Target, the archaeal UPF0147 protein NCAV_0890: MVISLASRRQQEKQEKERENKEKILKAVSILMSVADNTMTPKQVRQSIKDIINNLKDEKIDAGVRAANAISMLDELTQSPNVPSHMRVTLWQVVSVLESIRT

Starting minibinder, 93 residues: SEEYIDFIRAIKMIGRIIYLAREAVQENGEEVAISEEEQEEVVEELIERLEAYYEDLSEEHVEILREIIREQLRRPGVNKEIILEYINILLPQ

The site was a largely helical face of the target, combining the nonpolar Val88 and Trp91, the acidic Asp74 and Glu98, the polar Ser84, Gln92, Ser95 and Ser99, and a loop residue, Arg101. The binder met it with helices 1, 2 and 4 and a loop. No experiment supported the structures or binding outcomes described here; all were computed predictions. Each candidate carried substitutions in the binder and was compared with the incumbent, the best design up to that point.

The first candidate, p.Lys12Gln with p.Leu90Val, showed a large decrease in predicted affinity. Binder Lys12, in helix 1, had formed a salt bridge with target Asp74, while Leu90, in helix 4, had rested against target Trp91 and Gln92. Glutamine lacks the charge and valine has less reach, but the variant could not be placed reliably, and neither substitution could be singled out.

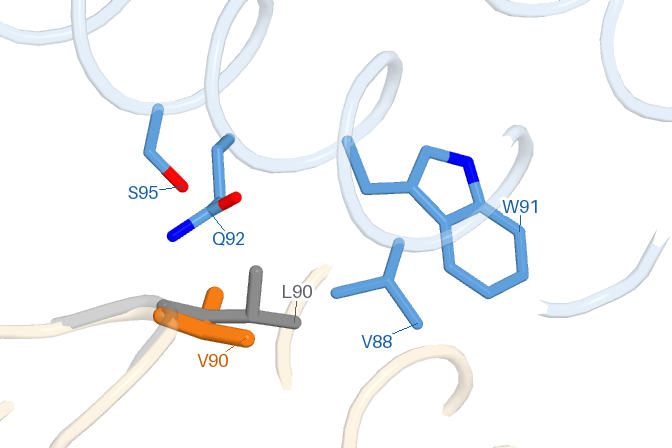
The p.Leu90Val substitution overlaid on the incumbent's pose, with the old side chain gray, the new one orange and target Val88, Trp91, Gln92 and Ser95 blue. In every panel, a dashed line is a polar contact in that particular model; only those that persist from model to model count as bonds in the text.

Combining p.Lys12His with p.Arg16Leu gave a much poorer predicted binder. Arg16, also in helix 1, had paired with target Asp74 and Glu98 while lying against Trp91. No dependable complex emerged, plausibly because leucine and a mostly neutral histidine left these acids without charged partners.

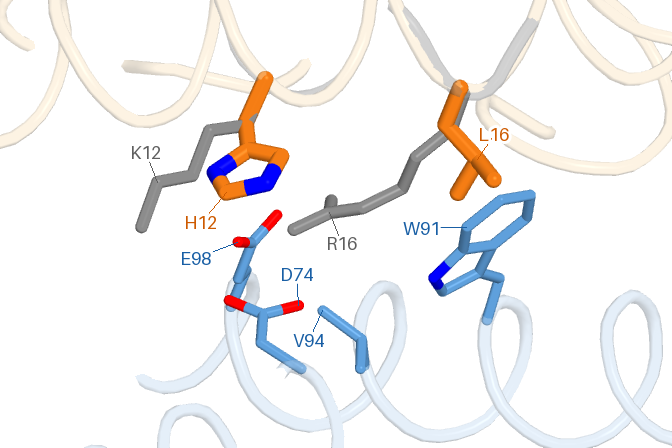
The p.Arg16Leu and p.Lys12His substitutions on the incumbent's pose, near target Asp74, Trp91 and Glu98.

On its own, p.Arg16His made the design far less likely to bind, by the model. Changing this residue alone was thus enough to leave the binding geometry uncertain. Histidine probably lacked both the length and the charge to span target Asp74 and Glu98.

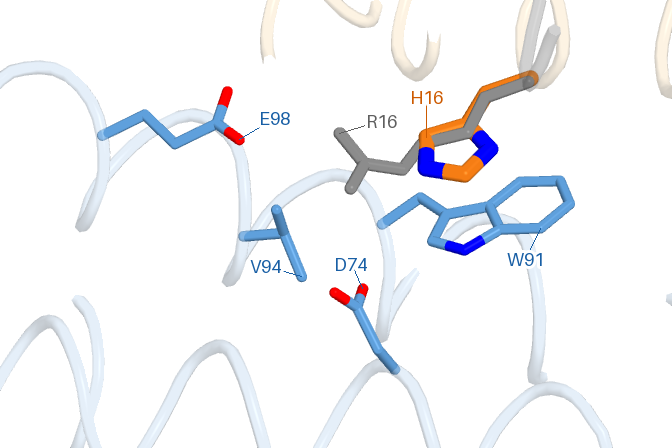
The p.Arg16His substitution beside target Asp74, Trp91, Val94 and Glu98.

With p.Leu90Met, predicted affinity fell sharply. Methionine still met target Trp91, but lost leucine's packing with Gln92 and its backbone hydrogen bond to Ser95. Salt bridges also disappeared from binder Asp6, Lys12 and Arg16 to target Arg101, Asp74 and Glu98, respectively. This suggested that leucine's branched shape helped seat the whole binder in a way that hydrophobicity alone could not.

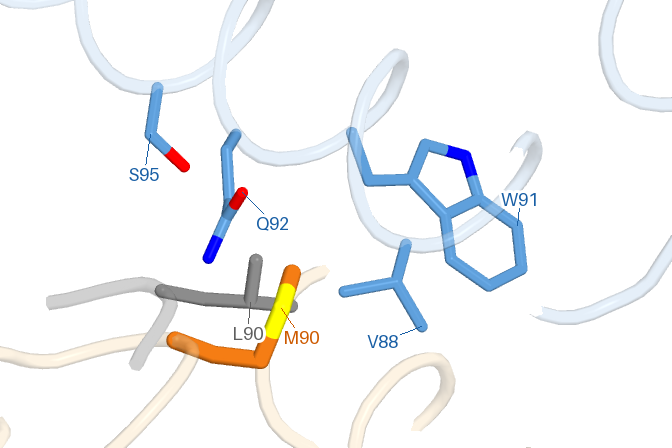
The p.Leu90Met substitution beside target Val88, Trp91, Gln92 and Ser95.

In helix 2, p.Tyr53Ser left predicted affinity essentially unchanged. Tyrosine had lain against target Ser95 and Ser99 and hydrogen-bonded to the Ser95 backbone, whereas serine only grazed target Arg101. The ring's contacts therefore seemed dispensable, but the starting design remained the incumbent.

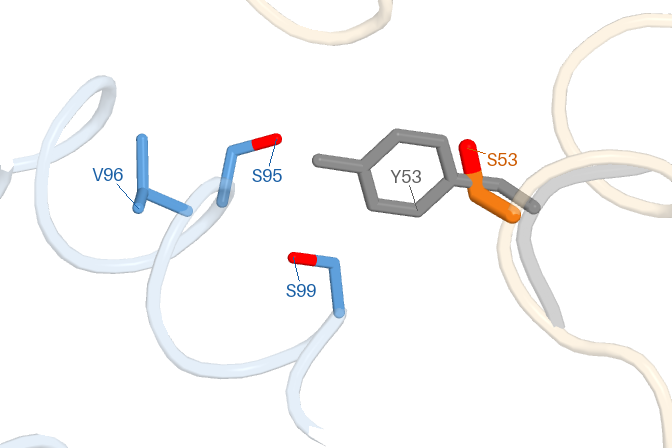
The p.Tyr53Ser substitution near target Ser95, Val96 and Ser99.

The candidate bearing p.Leu20Glu and p.Asp56Glu was expected to be a much weaker binder. Leu20, in helix 1, had covered target Val88 and Trp91, and the loop residue Asp56 had paired with target Arg101. Placing a carboxylate on a nonpolar patch was the more obvious liability, although, with no trustworthy pose or separate test, the longer acid at position 56 could not be excused.

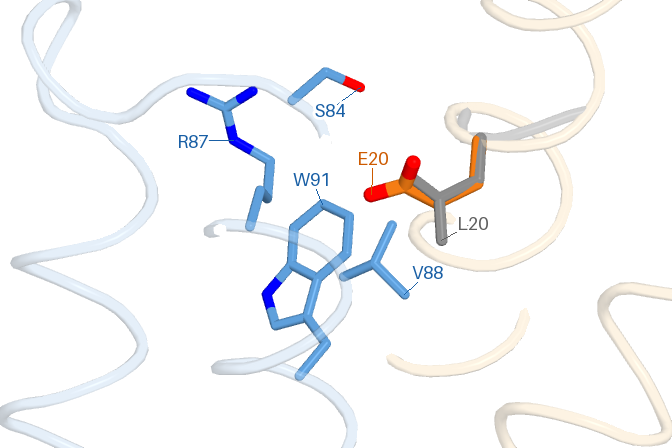
The p.Leu20Glu substitution on the incumbent's pose, near target Ser84, Arg87, Val88 and Trp91.

The charge reversal p.Arg9Glu greatly decreased predicted affinity. Arg9 had leaned on target Glu98 from helix 1, and the variant had no well-defined placement. Repulsion between the new glutamate and that acid was a likely cause.

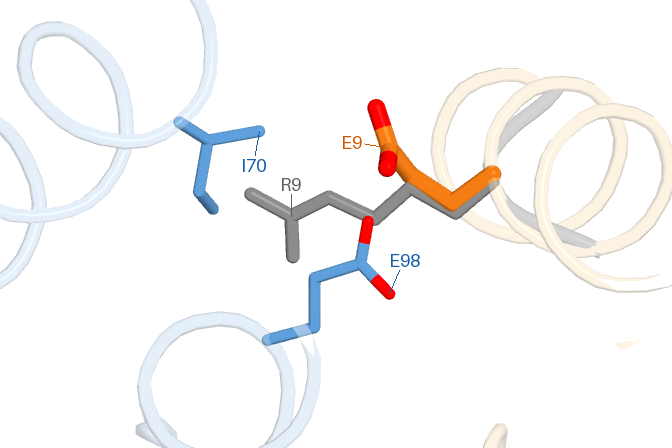
The p.Arg9Glu substitution on the incumbent's pose, near target Ile70 and Glu98.

Together, p.Met13His and p.Arg16Asn produced a far poorer predicted binder. Met13, in helix 1, had only brushed target Ser95 and Glu98, and the new contacts could not be assigned. A short, neutral asparagine could not reproduce the salt bridges of Arg16, though His13 may also have contributed.

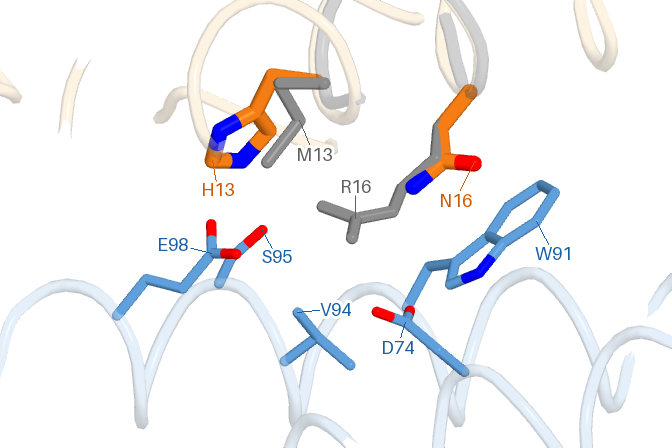
The p.Arg16Asn and p.Met13His substitutions on the incumbent's pose, near target Asp74, Trp91, Ser95 and Glu98.

With p.Tyr53His, predicted affinity increased. Histidine preserved the packing against target Ser95 and the hydrogen bond to its backbone. It gave up Ser99, but hydrogen-bonded to target Glu98 and, through its own backbone, to Arg101. Since serine had brought no benefit here, the gain probably came from the new polar contacts rather than from simply removing tyrosine. This candidate became the incumbent.

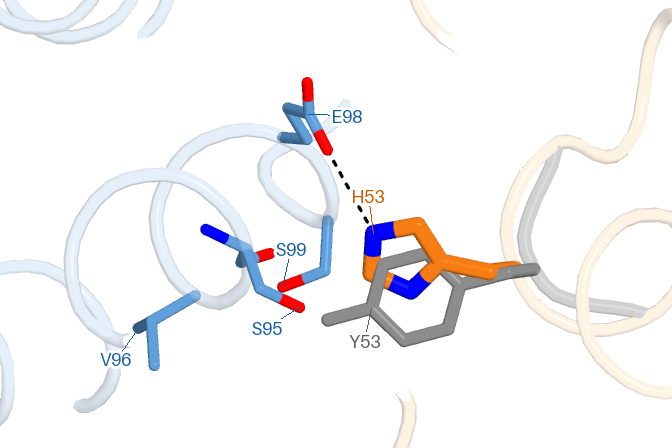
The p.Tyr53His substitution near target Ser95, Val96, Glu98 and Ser99.

On this background, p.Arg16Tyr made binding much less likely, by the model. Tyrosine could in principle stack on target Trp91, but it offered no positive charge to Asp74 or Glu98, and no reliable complex was found. An aromatic ring was apparently no replacement for arginine.

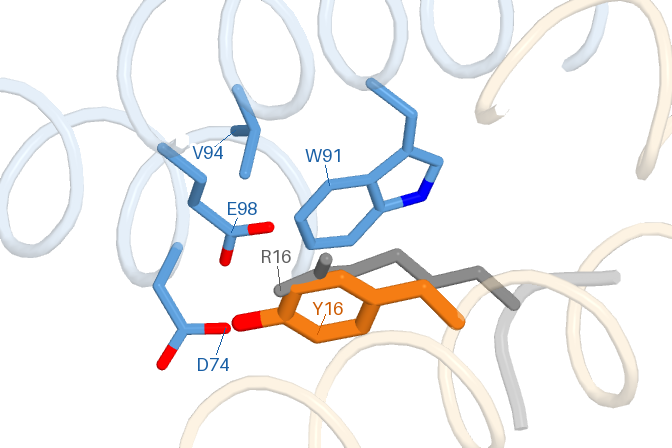
The p.Arg16Tyr substitution beside target Asp74, Trp91, Val94 and Glu98.

Pairing p.Arg9Glu with p.Tyr19Arg lowered predicted affinity steeply. Tyr19, in helix 1, had rested on target Trp91; where the arginine lay could not be established. Because p.Arg9Glu had already been damaging alone, the result said little about position 19.

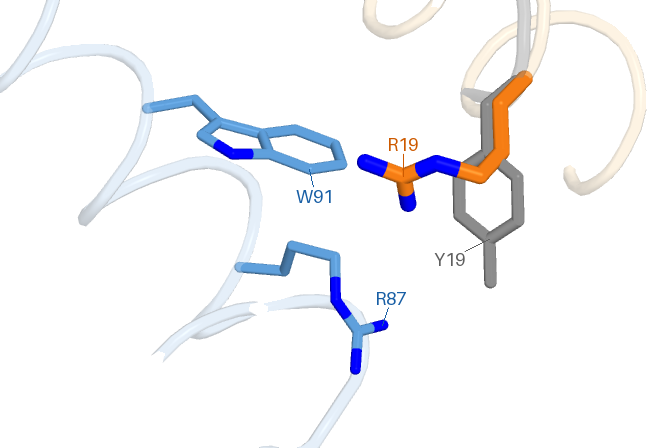
The p.Tyr19Arg substitution on the incumbent's pose, near target Arg87 and Trp91.

The candidate bearing p.Glu2Gln and p.Glu51Val was expected to be a stronger binder. Neither glutamate, in helices 1 and 2 respectively, had made a persistent target contact. Gln2 now just reached target Arg101, and Val51 remained unengaged, so the contacts did not explain the gain. Both substitutions were carried forward with His53, their separate effects unknown.

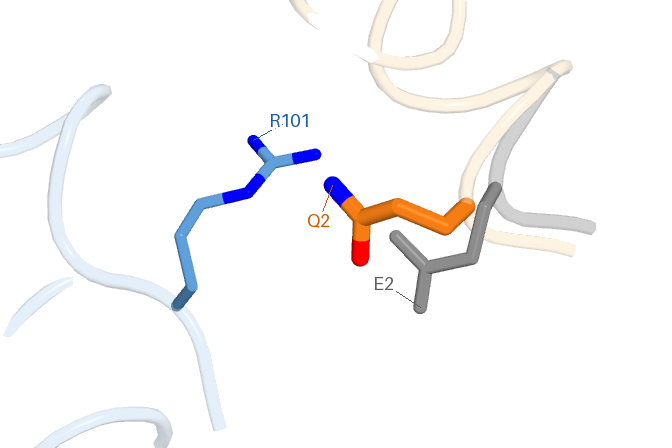
The p.Glu2Gln substitution near target Arg101.

Introducing p.Arg16His with p.Tyr19Met caused a large drop in predicted affinity. Both original side chains had contacted target Trp91, and the variant found no convincing pose. Losing the Arg16 salt bridges was probably sufficient, leaving the effect of methionine unresolved.

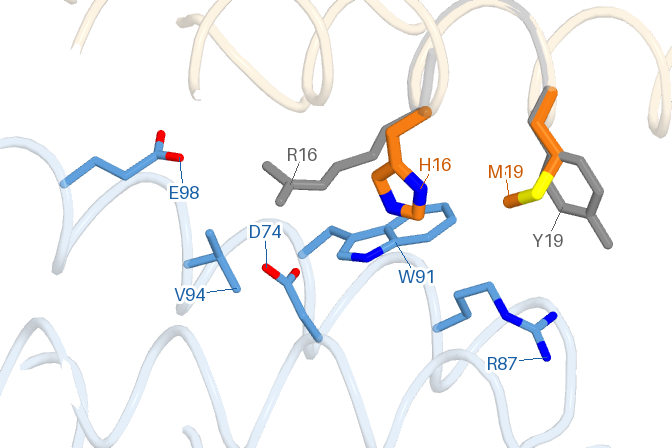
The p.Arg16His and p.Tyr19Met substitutions on the incumbent's pose, near target Asp74, Arg87, Trp91 and Glu98.

The combination of p.Tyr19Arg and p.Tyr54Phe gave a poorer predicted binder, though less drastically so. Arg19 maintained contact with target Trp91 but brought its positive charge close to target Arg87. In the binder's loop, Phe54 still lay against target Glu98 but lacked the hydroxyl that had hydrogen-bonded to it. Either change could have been costly. Binder Glu23 traded its hydrogen bond to target Ser84 for a salt bridge with Arg87, and binder His53 and Glu55 gained packing against target Ser99 and Arg101, respectively, evidently without compensating.

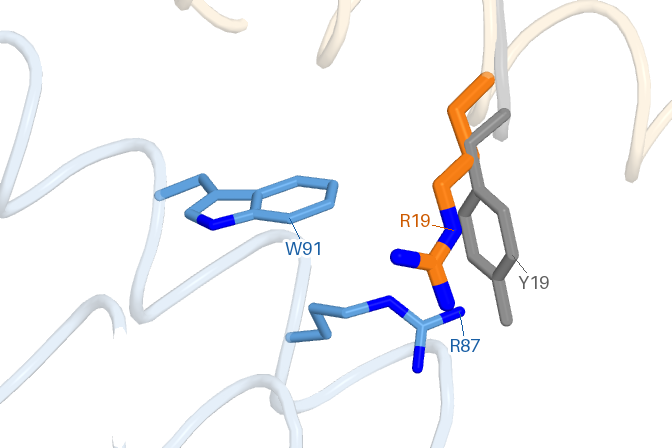
The p.Tyr19Arg substitution beside target Arg87 and Trp91.

After p.Met13Tyr, the design was expected to bind far more weakly. In the incumbent, Met13 sat against target Ser95. Tyrosine kept that contact and added hydrogen bonds to the backbone of target Trp91 and Ser95. However, target Glu98 lost its salt bridge with binder Arg16 and paired with Arg9 instead. The bulky ring may have disturbed an arrangement worth more than the added bonds.

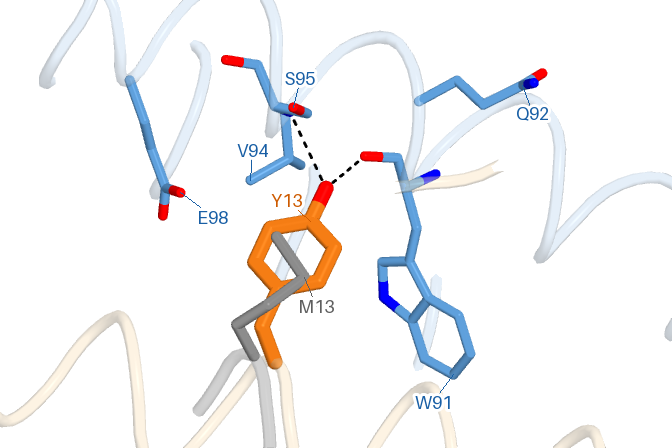
The p.Met13Tyr substitution among target Trp91, Gln92, Val94, Ser95 and Glu98.

In binder helix 4, p.Tyr86Lys sharply reduced predicted affinity. Tyr86 had only skimmed target Val88, too slight a contact to explain why the variant lacked a settled pose. The ring may have supported the binder's own fold, or a charge may have been unwelcome near the nonpolar patch.

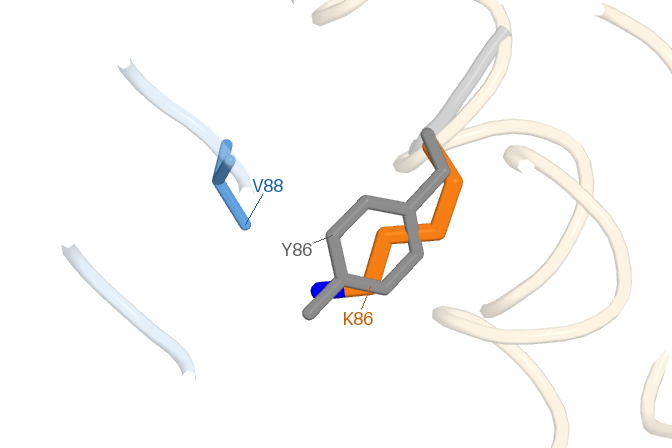
The p.Tyr86Lys substitution on the incumbent's pose, near target Val88.

At the start of helix 1, p.Gln2Met yielded a better predicted binder. Like glutamine, methionine made only glancing contact with target Arg101. Elsewhere, binder His53 gained packing against target Ser99, and binder Glu55 against Arg101. The benefit may therefore have been indirect, although the same contacts had appeared in the poorer candidate carrying p.Tyr19Arg and p.Tyr54Phe. Met2 was retained.

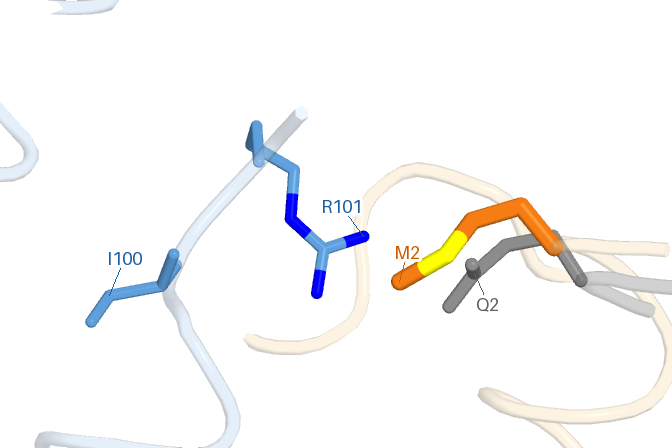
The p.Gln2Met substitution near target Ile100 and Arg101.

The best design overall differed from the start by p.Glu2Met, p.Glu51Val and p.Tyr53His. It was expected to be a much stronger binder, and its interface was modelled with confidence.

Final sequence: SMEYIDFIRAIKMIGRIIYLAREAVQENGEEVAISEEEQEEVVEELIERLVAHYEDLSEEHVEILREIIREQLRRPGVNKEIILEYINILLPQ

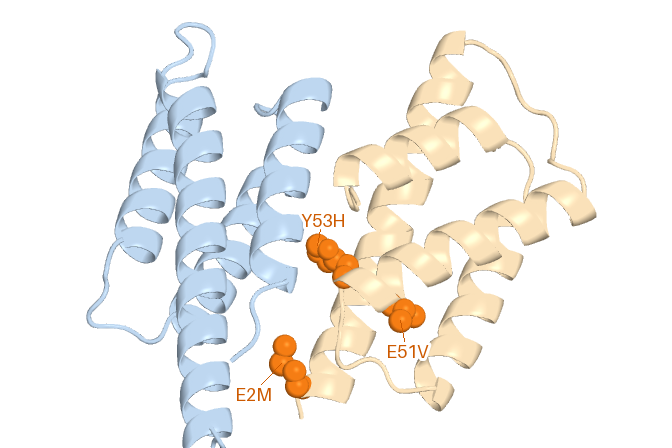
The final complex, with the target pale blue, the binder pale orange and the side chains from p.Glu2Met, p.Glu51Val and p.Tyr53His as orange spheres.

Taken together, the predictions favored a binder that surrounded target Trp91 with nonpolar side chains while satisfying the nearby charges. Arginine at binder position 16 linked target Asp74, Glu98 and Trp91, and every candidate lacking it fared far worse. Leucine was preferred to methionine at position 90, with binder Tyr19, Leu20 and Ile89 completing the packing over target Val88, Trp91 and Gln92. Toward target Ser95, Glu98 and Arg101, the model favored histidine at position 53, accompanied by the hydroxyl of Tyr54 and the carboxylate of Asp56, although those two were never varied alone. Binder Met2 and Val51 belonged to the best design without a clear contact role, while the Lys12 salt bridge was absent from its interface. The predictions argued against an acid at position 9, tyrosine at 13 and lysine at 86 and, less certainly, against an acid at 20 or a positive charge at 19.